# Shaping a minibinder against a DUF2513 domain-containing protein

The starting design is an 88-residue minibinder whose first helix, first strand and following loop lie against a DUF2513 domain-containing protein. Every structure and binding outcome here is a prediction, with no measured affinity behind it.

Target sequence: MKINHEYLRNLLDAFESSEKPETNIEELELKGFKCDEDFVFHMRLLDDQGLICRIDGGQGFGIVYSNSDDEGYDWVLLPLRLTARGHDFIADLRQKEVWQTIKTGFKDEGLSTLMSVTKSLAEGFAKKKIKDLTGIDVS

Starting binder: GLSPEERSAARDAAEEAFAARVSELVPDARPDRNNVGPYSLDKLGSSRGNLYFIIRKGDRERRVDVRPDMTPAEVAAAVVAAVDELAQ

On the binder's helix, Pro4 rests against the target's Glu29 and Leu30, Arg7 forms salt bridges with the target's Glu26 and Glu29, and Arg11 forms another with that same Glu26. Binder residues 43–47 run alongside target residues 73–77, joined by backbone hydrogen bonds.

All mutations are in the binder. Each mutant is built on and compared with the baseline, the best design so far.

## G45Y and S46F

Q: Loop residue Gly45 shares a backbone hydrogen bond with target Trp75, and Ser46 touches target Asp74. What if both become aromatic?

A: The mutant is predicted to bind far more weakly and is dropped. No reliable bound arrangement emerges. The rings may crowd the paired backbones, though neither is tested separately.

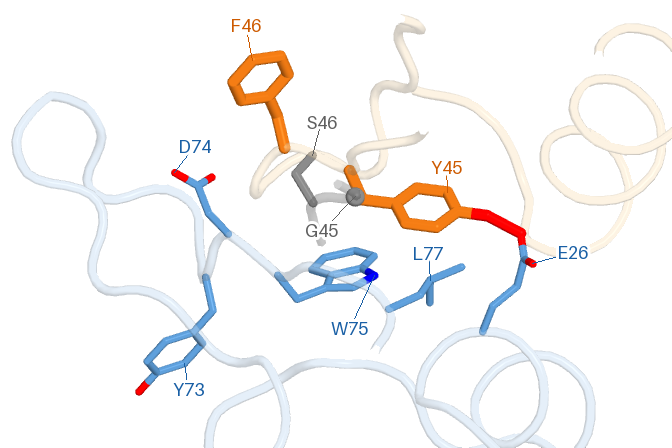
G45Y and S46F near target Tyr73, Asp74 and Trp75, with old side chains gray, new ones orange and target residues blue. Here and below, any dashes link polar atoms that lie close in one sampled model; only those that persist from model to model count as bonds in the text.

## S46Y

Q: What does tyrosine alone do in place of Ser46, which sits against target Asp74?

A: It is predicted to weaken binding, so serine stays. Tyr46 keeps that contact and adds a hydrogen bond with target Trp75. These contacts do not explain the loss, although a bulky ring may strain the loop.

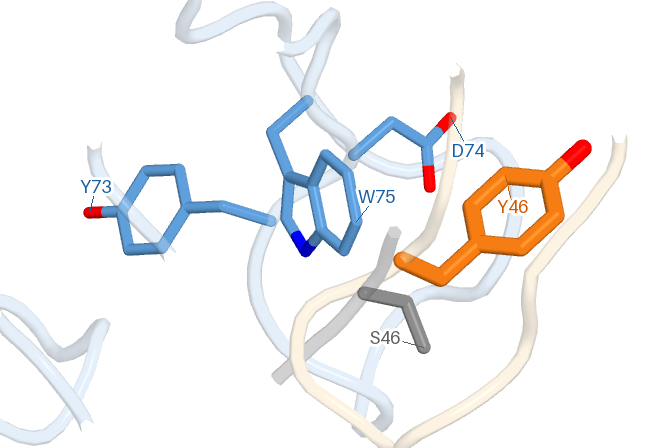
S46Y beside target Tyr73, Asp74 and Trp75.

## R48Y

Q: Loop residue Arg48 only grazes target Glu71. How does tyrosine compare?

A: Predicted binding is essentially unchanged, and the baseline stands. Tyr48 just brushes target Gly72, so neither side chain seems to contribute much in this design.

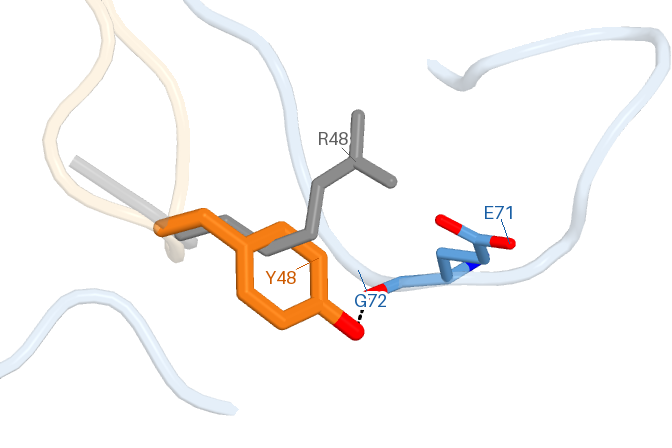
R48Y near target Glu71 and Gly72.

## S47K

Q: Loop residue Ser47 hydrogen-bonds to the backbone of target Tyr73 through both its own backbone and its hydroxyl. What happens with lysine?

A: This is a much poorer predicted binder and is discarded. Its placement on the target is uncertain. A long, charged chain probably cannot replace the short hydroxyl link.

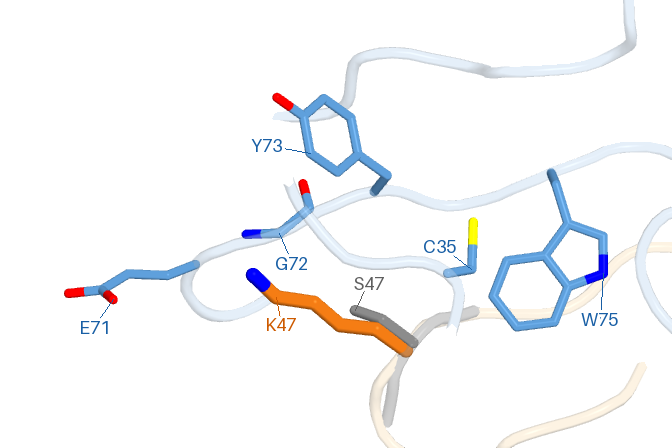
S47K near target Cys35, Tyr73 and Trp75.

## S46K and Y52V

Q: Ser46 touches target Asp74, which Tyr52 on the second strand also skims. How do lysine and valine fare in their places?

A: The pair is expected to reduce affinity sharply and is not kept. The model finds no dependable binding mode, despite a positive charge introduced near an aspartate. Either mutation could be responsible.

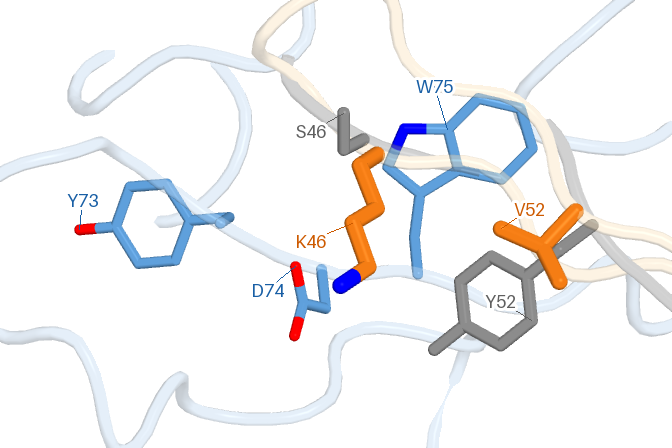
S46K and Y52V near target Tyr73, Asp74 and Trp75.

## K43R

Q: Strand residue Lys43 lies against target Leu77 and pairs with its backbone. Does arginine change anything?

A: The mutant is predicted to bind about as well, and lysine remains. Arg43 makes the same contacts, as might be expected of another long, positive side chain.

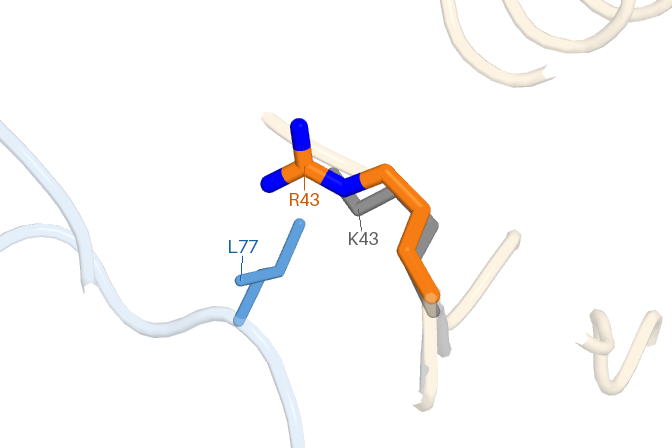
K43R beside target Leu77.

## L44Y

Q: Strand residue Leu44 leans on target Val76. What follows if it becomes tyrosine?

A: The mutant is predicted to bind more tightly and becomes the baseline. Tyr44 has the same partner, so no new contact explains the gain. Its broad ring may cover the nonpolar valine more fully.

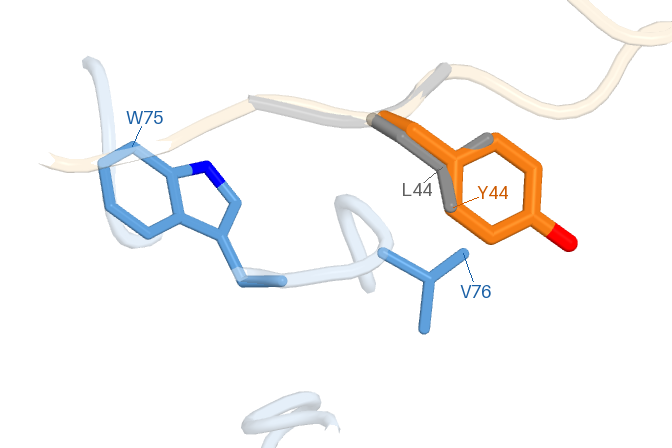
L44Y beside target Trp75 and Val76.

## K43Y and S47Q

Q: Lys43 contacts target Leu77, and Ser47 bonds to the backbone of target Tyr73. What do tyrosine at 43 and glutamine at 47 do together?

A: They are predicted to strengthen binding, and both carry forward. Tyr43 keeps the Leu77 contacts and also touches and hydrogen-bonds to target Glu26. Gln47 retains only the bond between backbones. Tyrosine's reach from the target's loop to its helix is a plausible source of the gain, but is not isolated.

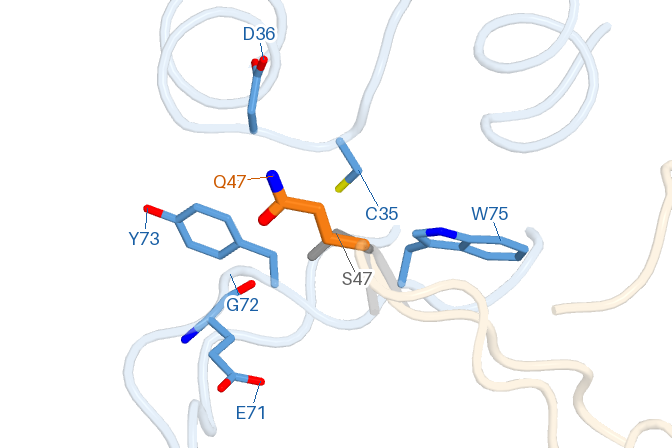
S47Q near target Cys35, Tyr73 and Trp75.

## Q47S and V66L

Q: Gln47 pairs with the backbone of target Tyr73, while the binder's Val66 has no lasting target contact. What if serine returns and valine becomes leucine?

A: The result is a better predicted binder and the new baseline. Ser47 restores the side-chain hydrogen bond to Tyr73, and Leu66 stays off the interface. The restored bond is the likelier reason, though leucine could act indirectly.

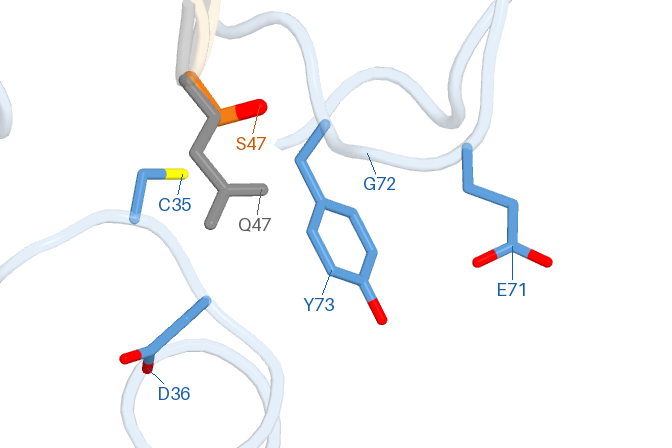
Q47S near target Cys35, Gly72 and Tyr73.

## E5I, A20E, R30E and L51P

Q: The binder's Glu5 and Ala20, in the first helix, and Arg30, in a loop, make no stable target contacts. Loop residue Leu51 touches target Trp75. What comes of replacing all four?

A: The set is expected to enhance affinity, and all four are kept. Ile5 meets target Leu30, a suitable nonpolar partner, and the binder's Pro4 and Arg7 regain contact with target Glu29. Glu20, Glu30 and Pro51 make no persistent contacts. The helix may be better seated, but no single mutation can take the credit.

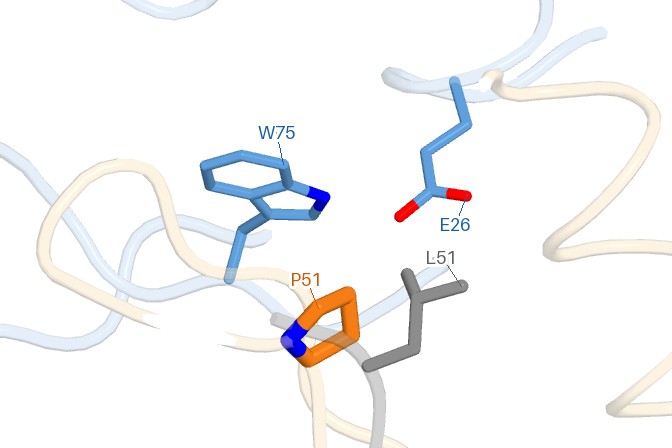
L51P with target Glu26 and Trp75.

## P4N and Y44W

Q: Pro4 now rests on the target's Glu26, Glu29 and Leu30, and Tyr44 on its Val64 and Val76. How do asparagine and tryptophan perform there?

A: The mutant is predicted to bind far worse and is set aside. Trp44 additionally reaches target Asp74 and Trp75, but Asn4 keeps only Leu30, and the binder's Ile5 loses its contact. A loosened helix may outweigh the ring's wider reach, or the ring itself may fit poorly.

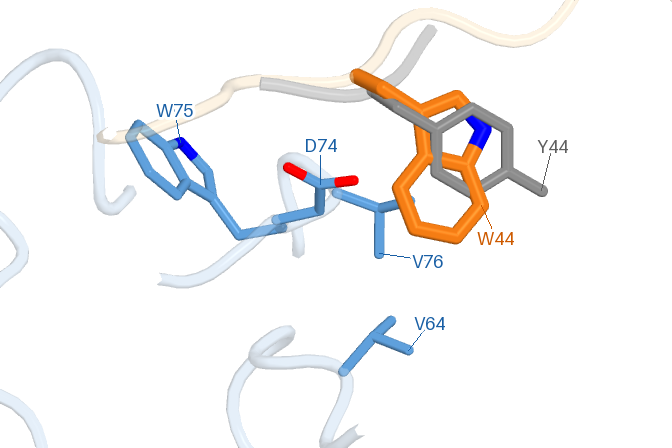
Y44W among target Val64, Asp74, Trp75 and Val76.

## R7N, Y43F, Y44F and S47H

Q: Arg7 bridges target Glu26 and Glu29, Tyr43 bonds to target Glu26, Tyr44 covers target Val64 and Val76, and Ser47 bonds to target Tyr73. What happens when all four change?

A: The combination is predicted to weaken binding greatly, so the baseline holds. Asn7 loses the salt bridges, Phe43 loses Glu26, and Phe44 loses Val64. His47 touches target Cys35 and Asp36 but lacks serine's side-chain bond. The missing polar links probably add up, in unknown shares.

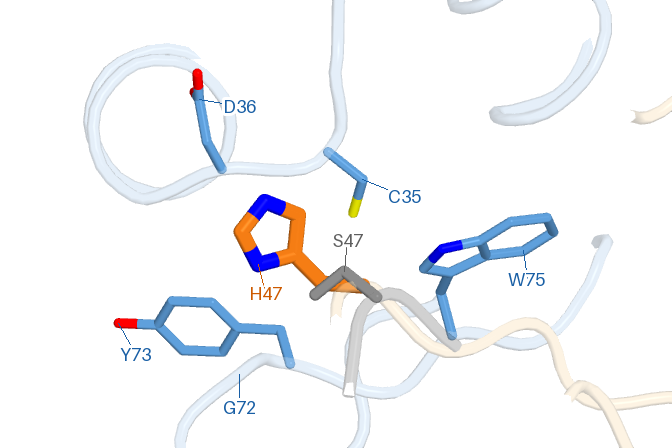
S47H near target Cys35, Asp36 and Tyr73.

## Y44L and R48K

Q: Tyr44 spans target Val64 and Val76. Arg48 by now lies against target Gly72 and Tyr73, hydrogen-bonding to target Ser66 and the Gly72 backbone. What about leucine and lysine?

A: This mutant is predicted to bind much more weakly and is not adopted. Leu44 reaches only Val76, and Lys48 trades arginine's contacts for a salt bridge with target Asp70. Leucine already trailed tyrosine, and lysine may add to the cost because it lacks arginine's flat, multiply bonding tip.

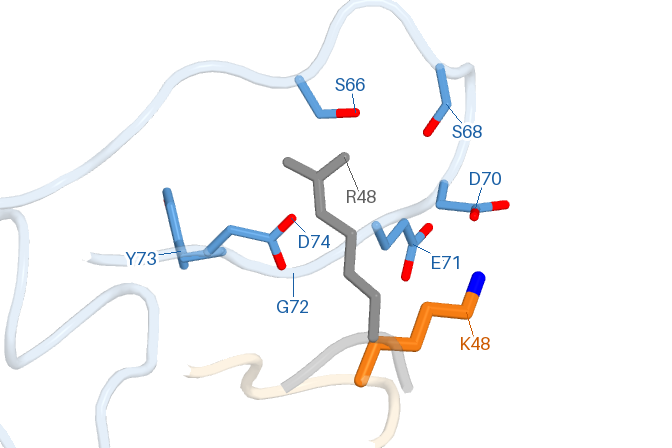
R48K near target Ser66, Asp70, Gly72 and Tyr73.

## P4A, I5A, Y44R and R48Y

Q: Pro4 and Ile5 meet target Leu30, Tyr44 covers target Val64 and Val76, and Arg48 bonds to target Ser66 and Gly72. What is the effect of two alanines, an arginine and a tyrosine?

A: They are expected to reduce affinity steeply, and none is kept. The alanines all but lose the target's helix, Arg44 misses Val64, and Tyr48 touches target Glu71 and Gly72 without hydrogen bonds. R48Y was neutral earlier, but arginine now has more to lose. Its share here is unresolved.

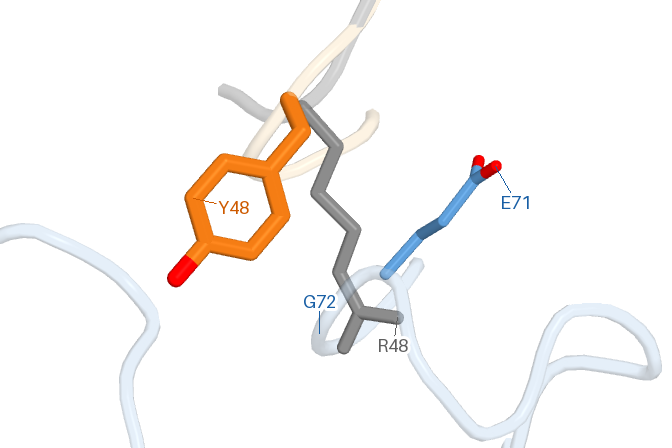
R48Y near target Glu71 and Gly72, with the old binder laid onto the new pose.

## S47A

Q: Ser47 bonds to the backbone of target Tyr73 and touches target Trp75. What if alanine takes its place?

A: The mutant is predicted to bind worse, so serine is retained. Ala47 preserves the backbone pairing and the Trp75 contact but loses the side-chain hydrogen bond. This single change suggests that the hydroxyl itself matters.

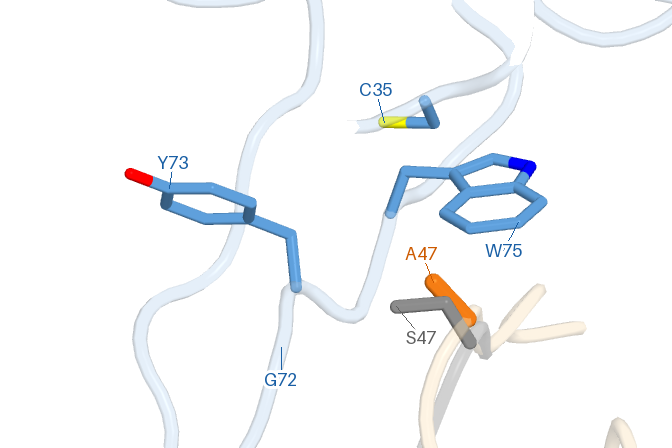
S47A near target Tyr73 and Trp75.

## P4E and S46P

Q: Pro4 sits against target Glu26, Glu29 and Leu30, while Ser46 hydrogen-bonds to target Asp74. How do glutamate and proline compare?

A: The mutant is a far poorer predicted binder, leaving the baseline in place. Glu4 keeps only Leu30, the binder's Arg7 loses its bridge to Glu29, and Pro46 hardly reaches the target. Repulsion between glutamates and the lost serine bond could both contribute.

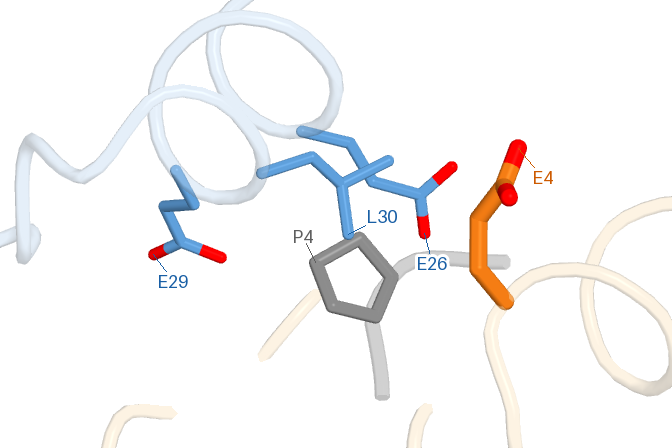
P4E beside target Glu26, Glu29 and Leu30.

## What this target wants from a binder

The best design carries E5I, A20E, R30E, K43Y, L44Y, L51P and V66L. It is predicted to bind far more tightly than the start, through a confidently modelled interface.

Final binder: GLSPIERSAARDAAEEAFAERVSELVPDAEPDRNNVGPYSLDYYGSSRGNPYFIIRKGDRERRVDLRPDMTPAEVAAAVVAAVDELAQ

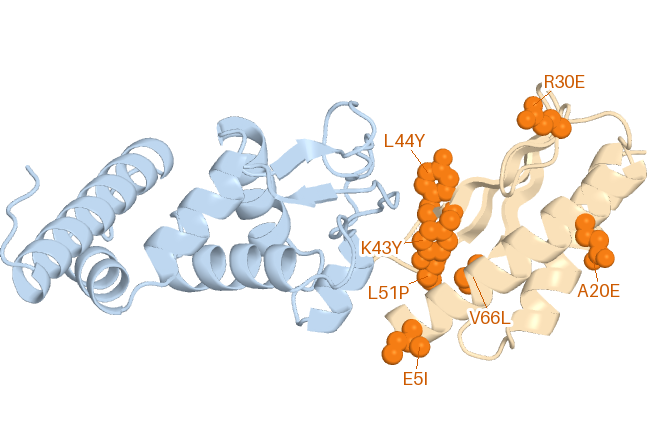
The final complex, with the target pale blue, the binder pale orange and side chains that differ from the start as orange spheres.

Against the target's helix, the predictions favor nonpolar Pro4 and Ile5 beside Leu30, with positive Arg7 and Arg11 facing the glutamates. On the binder's strand, they favor Tyr43, linking target Glu26 and Leu77, and Tyr44, covering target Val64 and Val76.

In the binder's loop, they favor small residues that let the backbones pair: Gly45, then Ser46 and Ser47, whose hydroxyls bond to target Asp74 and the Tyr73 backbone. Arg48 adds hydrogen bonds to target Ser66 and Gly72, and Tyr52 adds one to target Asp74.

The predictions argue against bulky or charged residues at binder positions 45–47, removing the Ser47 hydroxyl, and combinations that strip the helix of its contacts. Single mutations support Tyr44, Ser46 and Ser47 most directly, while the other preferences rest on grouped mutations or modelled contacts.